# Tuning a helical minibinder against a restriction endonuclease

A tryptophan on one of the target's helices stands at the edge of this site, next to a largely hydrophobic strand. The target is a Micrococcales restriction endonuclease, or possibly one domain of it, and the binder is an 84-residue minibinder.

Target sequence: MTAEETQELGREGVAIIKRWLEATTFIELPFDAYNNTLDCVQPHLNGRKTFDLKGHFLVGKKEPIVVECKRYSSPGGQYAEFQHFLAIAYSSSIKELDDLGGIRARHFLWVTYHPFNLTNWTQLETRDQMVKALEEHPEYLQGRDIDEDLVRAISSRIMVLVFNPKQEALSLTRSELNLFRVHIDRKADSL

Starting design: MTFQELLKLLFMLFNQLAILLNNGDIDTDEIIEYFVKIADTLGDDDSEDFKKRSKKAVKNGDEDGILDIFKEAQVKLYEKIEKA

The predicted pose of the binder on its target:
């Protein structure tokens, strides 16, 4: 498989995830790494990371979000890359605090087509997993101590999604959610 | 509940659906526990009815009924998130 074919499969996979997230959640993702590379760059203490998608929530405080989309043929390397993702999420958040003087409450979403641990996937979003990632990859700290309050705040904004292509057809869109609410109310009345 | 807590529950919903789709088999205990958790956490007026319908659909292996319960849970979480 050529490099161009591999990149096109990655681009298509990212586009599907973007479409699904925008249709079914409260996330708008106007930037992708293939068309808006510089917009998807997040600096951290040890350099910078280009995420696959960037945007924000449409509700609440409209907090920013970055998305990493993973399409592995096997689970062997995914956990190691996920550890880097956790460490980068912490490191980037600290860099933003340093550079901007405040916390932007950025969310970090890991979307994977190939679940590497379906029975324990919720444990991947824990404080302990972020601490482990930072301890195993201390370059992302650049000499700083791990701040437990920041770990708590940042890990609460880590989200892991397992994507199945059938989910797009089986999930309600925001438009359908509004119509479905009207229909549910009618059924409840008739029962 | 905070916006973050509601968002985590919504994403847990999507992951439970993905687990069902990926495995092809229903893990009845996990799905029932999740739907009970949603109902208890949200505390809506219909929470006991929701739990009963969820348990019945899962125990009967009613795939269409389980998908309807997922969609209903999505509506509940969507409404809470919009108000958060």
């Amino acid at each position: 498989m050529t490099a161009e074919e591999t990149q096109e499969l990655g681009r298509e996979g990212v586009a599907i995830i973007k479409r699904w997230l925008e249709a079914t959640t409260f996330i708008e993702l106007p930037f992708d790494a293939y068309n808006n590379t510089l917009d998807c760059v997040q600096p951290h203490l040890n350099g910078r990371k280009t995420f696959d998608l960037k945007g924000h929530f449409l509700v609440g405080k409209k907090e920013p979000i970055v998305v990493e989309c993973k399409r592995y043929s096997s689970p062997g390397g995914q956990y190691a890359e996920f550890q880097h993702f956790l460490a980068i999420a912490y490191s980037s958040s600290i860099k933003e605090l340093d550079d901007l003087g405040g916390i932007r409450a950025r969310h970090f979403l890991w979307v994977t087509y190939h679940p590497f641990n379906l029975t324990n996937w919720t444990q991947l979003e824990t404080r302990d997993q972020m601490v482990k990632a930072l301890e195993e990859h201390p370059e992302y700290l650049q000499g700083r101590d791990i701040d437990e309050d920041l770990v708590r705040a940042i890990s609460s904004r880590i989200m892991v999604l397992v994507f199945n292509p059938k989910q797009e057809a089986l999930s309600l869109t925001r438009s359908e959610l509004n119509l479905f609410r009207v229909h549910i109310d009618r059924k409840a009345d008739s029962l | 509940m905070t916006f973050q807590e509601l968002l985590k529950l919504l994403f847990m919903l999507f992951n439970q659906l993905a687990i069902l789709l990926n495995n092809g088999d229903i893990d009845t205990d996990e799905i029932i526990e999740y739907f009970v958790k949603i109902a208890d956490t949200l505390g809506d007026d219909d929470s006991e009815d929701f739990k009963k319908r969820s348990k019945k659909a899962v125990k009967n292996g009613d795939e269409d009924g389980i998908l309807d319960i997922f969609k209903e849970a999505q509506v509940k979480l969507y409404e809470k998130i919009e108000k958060a």

All structures and binding effects here were computed, and none is an experimental result.

The binder initially laid helix 1 against that tryptophan, W121, and the strand from I158 to V162, while helix 4 met the target's F26 and its stretch from L170 to R181. Each trial was made on, and compared with, the best design so far. Substituted residues are always the binder's, and their contact partners are the target's.

## Trial 1: Q4N and E79M

Q4N with E79M was predicted to be beneficial, and both were kept. Shortening Q4 on helix 1 cost its hydrogen bond to S156, while M79 on helix 4 still lay against R181 without the salt bridge. The binder's Y78 gained a hydrogen bond to N178, but the contacts did not clearly explain the gain.

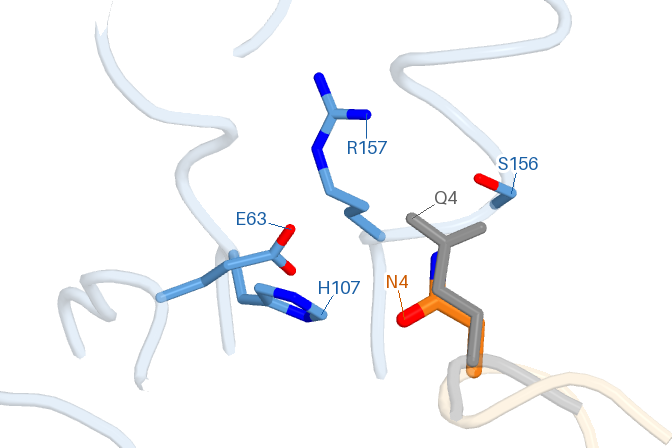
Q4N near the target's H107 and S156, with the old side chain gray, the new one orange and target residues blue. Each close-up shows one of several predicted models, with close polar atoms joined by dashes; the discussion ignores those that don't recur across predictions.

## Trial 2: N15V and M79Q

The N15V and M79Q variant underperformed in silico. Valine preserved the packing of helix 1 against W121, L161 and V162, but could not replace the asparagine's hydrogen bonds to the V160 and V162 backbone. That probably left polar strand atoms unsatisfied, although Q79 also loosened contact with R181.

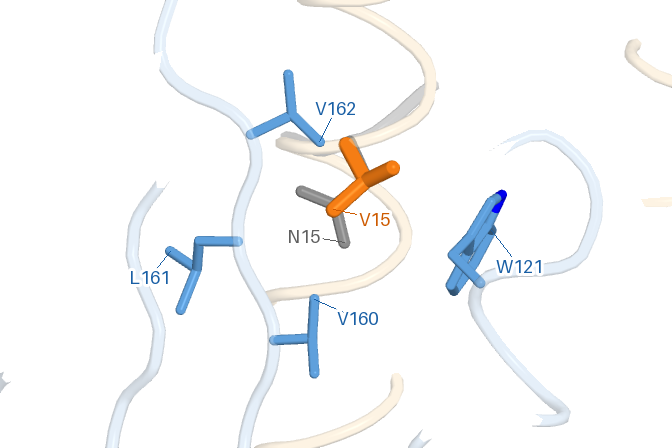
N15V with the target's W121, V160, L161 and V162.

## Trial 3: F3Y and I19V

Combining F3Y and I19V, both on helix 1, was predicted to destabilize the complex. Y3 stayed against F57 and V59 and added a hydrogen bond to the F26 backbone, while position 19 exchanged W121 for L118. The binder's F14 and L17 both lost contact with Q167, suggesting an unfavorable adjustment along the helix.

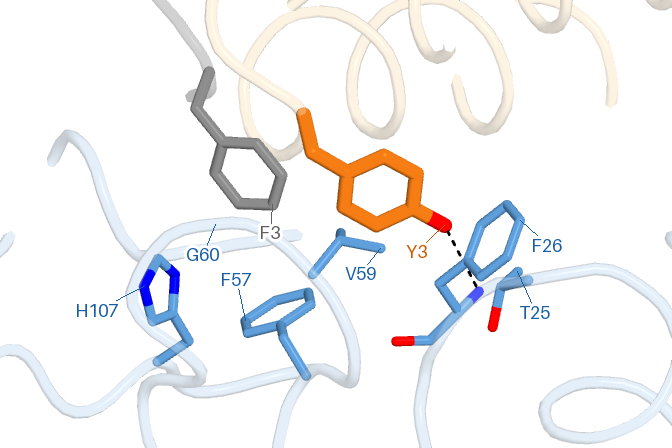
F3Y with the target's F26, F57 and V59.

## Trial 4: F11W and L21E

F11W plus L21E was predicted to be deleterious. The larger ring, midway along helix 1, gave up L109 and reached T25, I27 and L161. Farther along, E21 retained N164 and L170 but lost K166 and Q167. Either a poorer ring fit or a charge beside hydrophobic L170 could have been responsible.

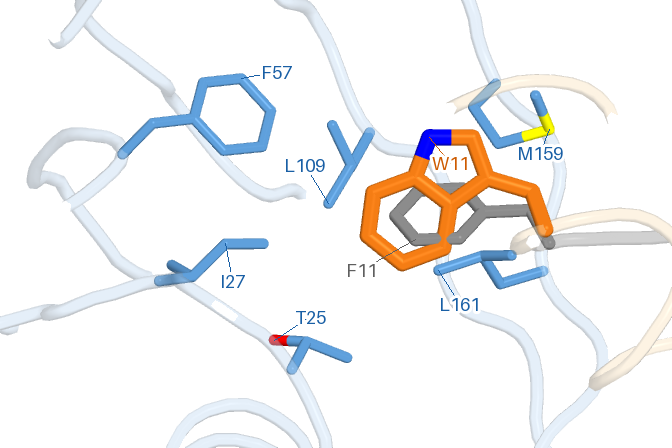
F11W among the target's I27, L109, M159 and L161.

## Trial 5: L7R, K8M and L17F

Together, L7R, K8M and L17F were predicted to destabilize the complex severely. No reliable binding arrangement emerged, so only the old contacts offered clues. Arginine put a charge where L7 had met hydrophobic F57 and M159. Methionine could not reproduce K8's salt bridge to E125 or hydrogen bond to the I158 backbone, and F17 added bulk beside Q167.

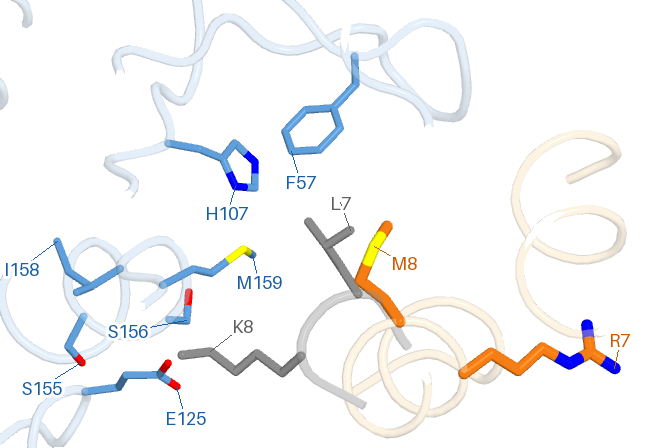
L7R and K8M laid onto the earlier pose, near the target's F57, E125 and M159.

## Trial 6: L7F, A18D and E82K

L7F, A18D and E82K were predicted to be strongly deleterious as a set, leaving the binder's placement uncertain. Phenylalanine may have crowded F57 and M159, and aspartate brought charge to where A18 had nestled against V162 and Q167. On helix 4, lysine would have turned E82's salt bridge with R181 into a repulsion.

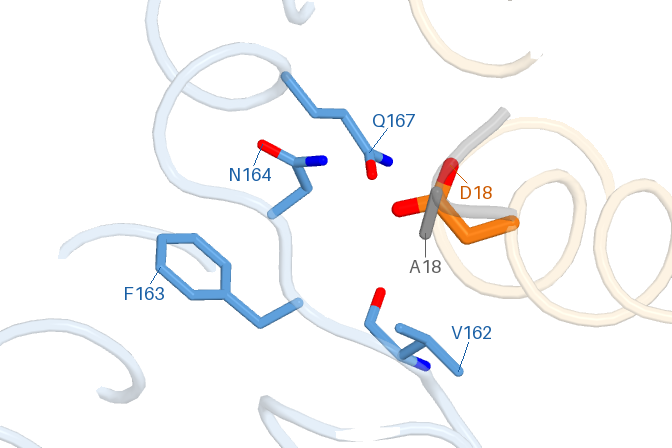
A18D near the target's V162, N164 and Q167.

## Trial 7: F14W and L67I

With F14W and L67I, the design underperformed in silico. W14 on helix 1 kept the W20 contact and backbone hydrogen bond to Q167, adding L161 and S171. I67 on helix 4 still touched L170. The extra contacts left the decline unexplained.

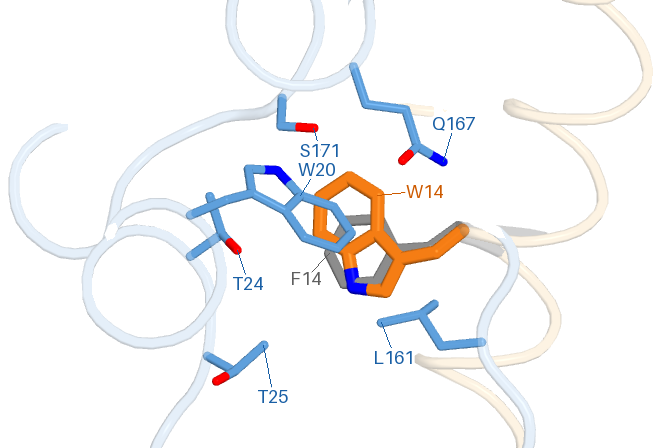
F14W beside the target's W20, L161 and Q167.

## Trial 8: I19V, I31Y and Y78L

The combination of I19V, I31Y and Y78L outperformed the best design so far in silico and replaced it. L78 on helix 4 retained F26 and L177 while giving up R181 and the hydrogen bond to N178. V19 only grazed W121, and position 31 on helix 2 stayed off the interface.

Leucine may have let helix 4 settle differently, since the binder's Q74 gained a hydrogen bond to the T24 backbone. No substitution was isolated, however, and I19V had also appeared in trial 3.

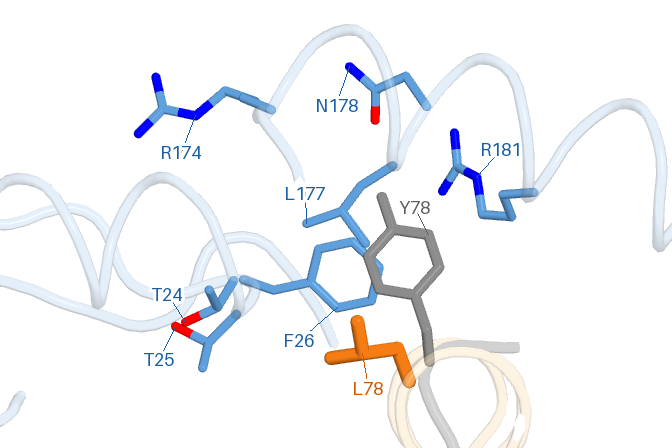
Y78L with the target's F26, L177, N178 and R181.

## Trial 9: N22D, Q74Y and L78V

A deleterious effect was predicted for N22D, Q74Y and L78V. Aspartate, which lacks the amide's donor group, lost helix 1's hydrogen bond to N164, one plausible cost. On helix 4, Y74 kept the bond to the T24 backbone and reached F180, while V78 held F26 but traded L177 for I184.

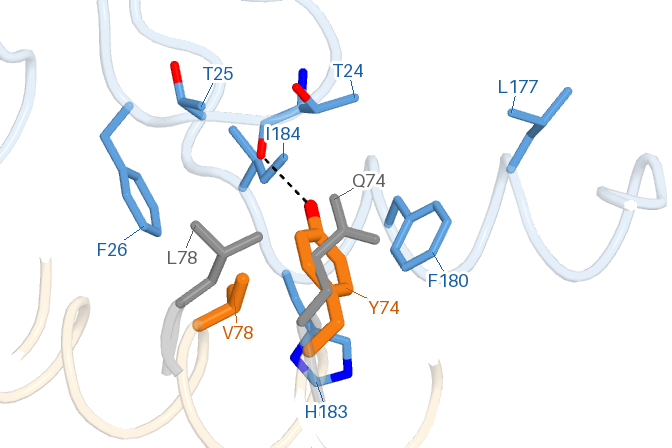
Q74Y and L78V near the target's T24, F26, L177 and F180.

## Trial 10: F11Y and L21K

F11Y paired with L21K was predicted to destabilize the complex. Y11 kept M159 and L161 but lost L109 and the target's L21, perhaps because its hydroxyl suited this hydrophobic patch poorly. K21 lost N164, Q167 and L170, touching only the like-charged K166.

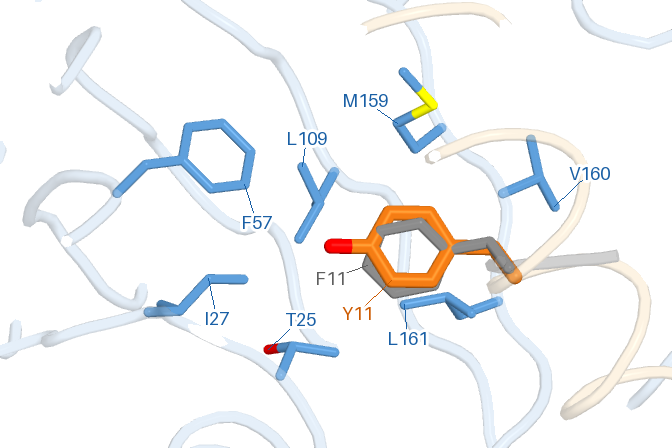
F11Y among the target's L109, M159 and L161.

## Trial 11: K71E and E82T

In silico, K71E with E82T underperformed. Position 71 on helix 4 moved from L170 to L172. T82 stayed on F26 but lost the salt bridge to R181, which may have mattered, though the charge reversal at 71 could also have contributed.

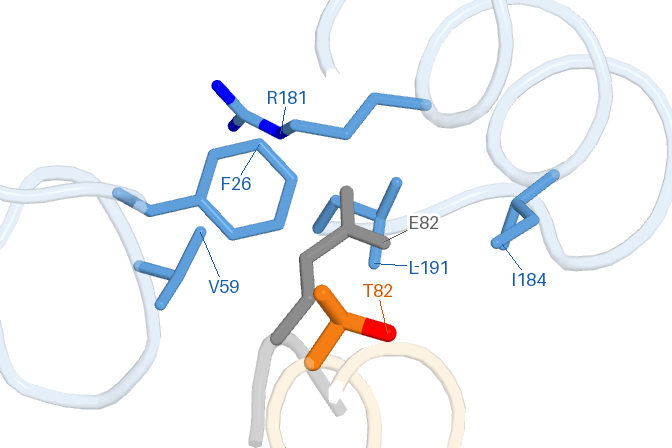
E82T beside the target's F26 and R181.

## Trial 12: F3L, F11A and L21F

F3L, F11A and L21F underperformed by a wide margin in silico, with no dependable model of the complex. Alanine probably left a cavity where F11 had met the target's L21, L109, M159 and L161. Leucine also removed the ring facing F57, V59 and H107, while F21 enlarged the side chain against the N164 to L170 segment.

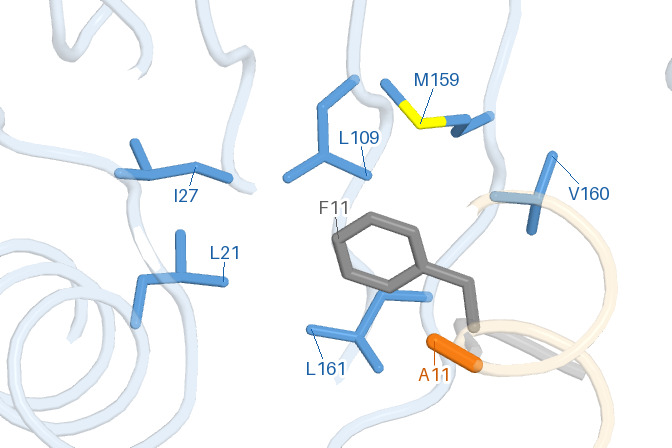
F11A laid onto the earlier pose, near the target's L109, M159 and L161.

## Trial 13: L21Y and D45I

The prediction for L21Y with D45I was strongly deleterious, and the binder could not be placed with confidence. Tyrosine may have been too bulky for the leucine's seat among N164, K166, Q167 and L170. D45 lay in a loop without persistent target contact, but replacing it could have disturbed the binder's fold.

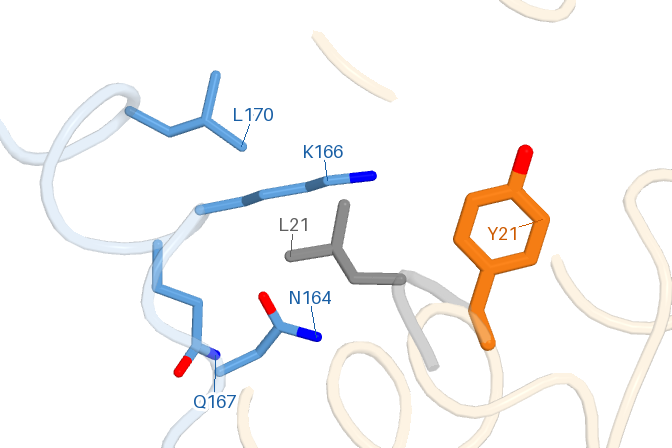
L21Y laid onto the earlier pose, beside the target's N164, K166, Q167 and L170.

## Trial 14: F3Y, L17Q and M79L

Marked destabilization was predicted for F3Y, L17Q and M79L, which yielded no trustworthy pose. Y3 again added a hydroxyl near F57 and V59, and polar glutamine replaced a leucine resting on Q167 and L170. M79 had only brushed I184, making the helix 1 changes the likelier causes.

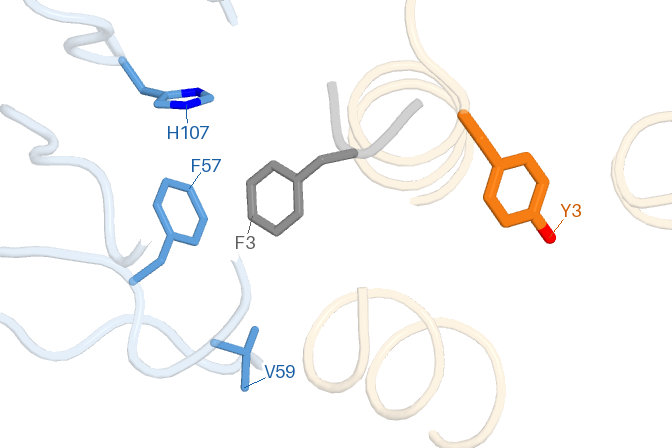
F3Y laid onto the earlier pose, with the target's F57, V59 and H107.

## Trial 15: A18T and M79V

A18T and M79V were predicted to stabilize the complex, and both were carried forward. Threonine kept alanine's contact with V162, reached N164, and hydrogen-bonded to Q167 and the V162 backbone. A small, neutral hydroxyl seemed well suited to this polar spot. V79 meanwhile found hydrophobic F180, and the binder's K71 and V75 met E176, so either helix could have supplied the gain.

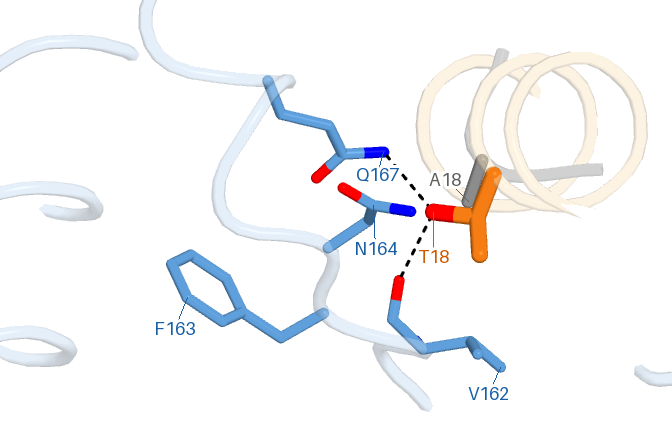
A18T with the target's V162, N164 and Q167.

## Trial 16: T18G and V19Y

T18G with V19Y was predicted to be highly deleterious. Glycine lost all of threonine's contacts and, being flexible, may have weakened helix 1. Y19, like the valine, found no lasting partner. The binder shifted, with its N4 leaving S156 and its K8 losing a hydrogen bond to the E125 backbone.

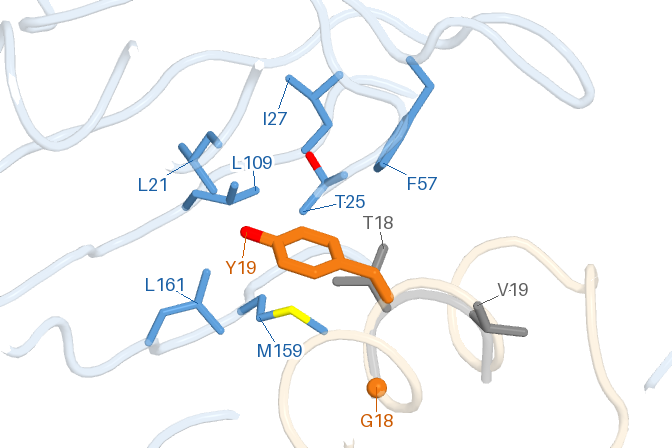
T18G and V19Y, with the old binder laid onto the new pose and the target's L109, M159 and L161 drawn.

## Trial 17: T18G, V19Y and N22H

T18G, V19Y and N22H together underperformed drastically in silico, and no convincing pose was found. Besides removing the threonine and enlarging position 19, this variant replaced the asparagine that bonded to N164. That end of helix 1 was probably left poorly anchored.

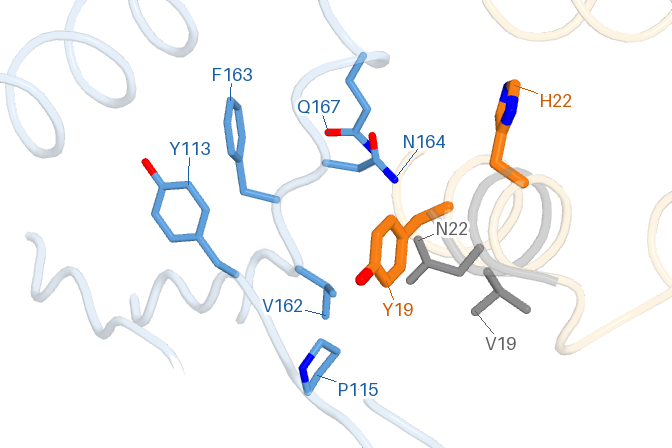
V19Y and N22H laid onto the earlier pose, near the target's P115, V162 and N164.

## Trial 18: N22H and V79M

N22H alongside V79M was predicted to destabilize the complex. Histidine lost the hydrogen bond to N164 and made no stable contact in its place. Methionine left F180 and only skimmed R181, and the binder's Q74 lost L170. Either substitution could have accounted for the decline.

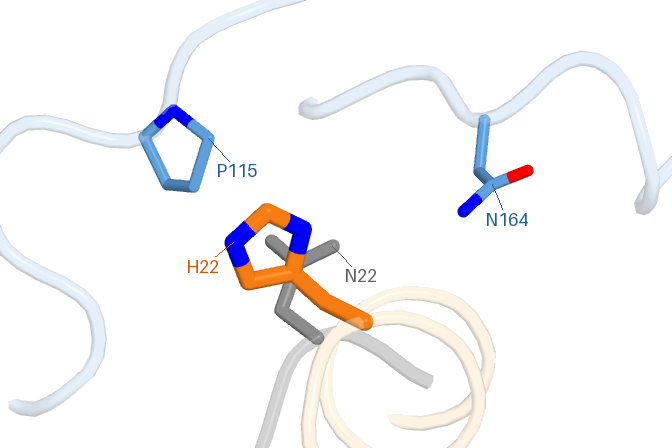
N22H beside the target's P115 and N164.

## The final design

The best design overall came from trial 15 and carried Q4N, A18T, I19V, I31Y, Y78L and E79V. It far outperformed the start in silico, with a confidently modelled interface.

Final sequence: MTFNELLKLLFMLFNQLTVLLNNGDIDTDEYIEYFVKIADTLGDDDSEDFKKRSKKAVKNGDEDGILDIFKEAQVKLLVKIEKA

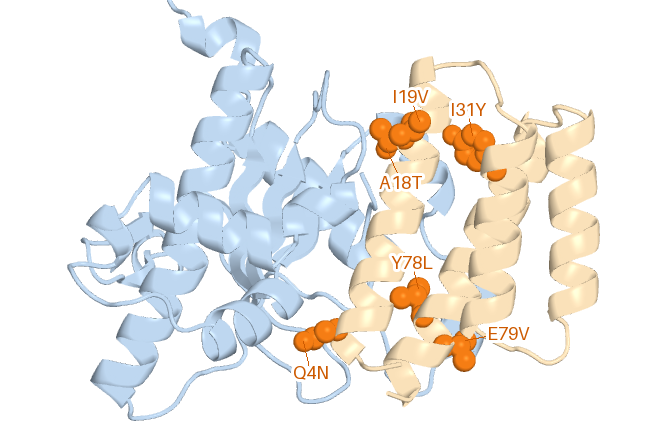
The final complex, with the target pale blue, the binder pale orange and side chains that differ from the start as orange spheres.

## What this target wants from a binder

Because substitutions always came in groups, individual preferences remained inferences. On binder helix 1, the predictions favored hydrophobic side chains of the original size: F3 and L7 against the target's F57, F11 against L109, M159 and L161, F14 against W20, and L17 and L21 along the segment from N164 to L170. They also favored well-placed polar groups: K8 paired with the target's E125, N15 and T18 bonded to the strand's backbone, and N22 bonded to N164.

On binder helix 4, the favored arrangement had aliphatic L78 and V79 against the target's F180, with L78, I81 and E82 covering F26. The binder's K71 formed a salt bridge with E176, and its Q74 and E82 hydrogen-bonded to the target's backbone.

The predictions argued against larger or hydroxylated rings at binder positions 3, 11 and 14, alanine at 11, charged or aromatic residues at 7 and 21, glycine or aspartate at 18, and losing the amides at 15 and 22.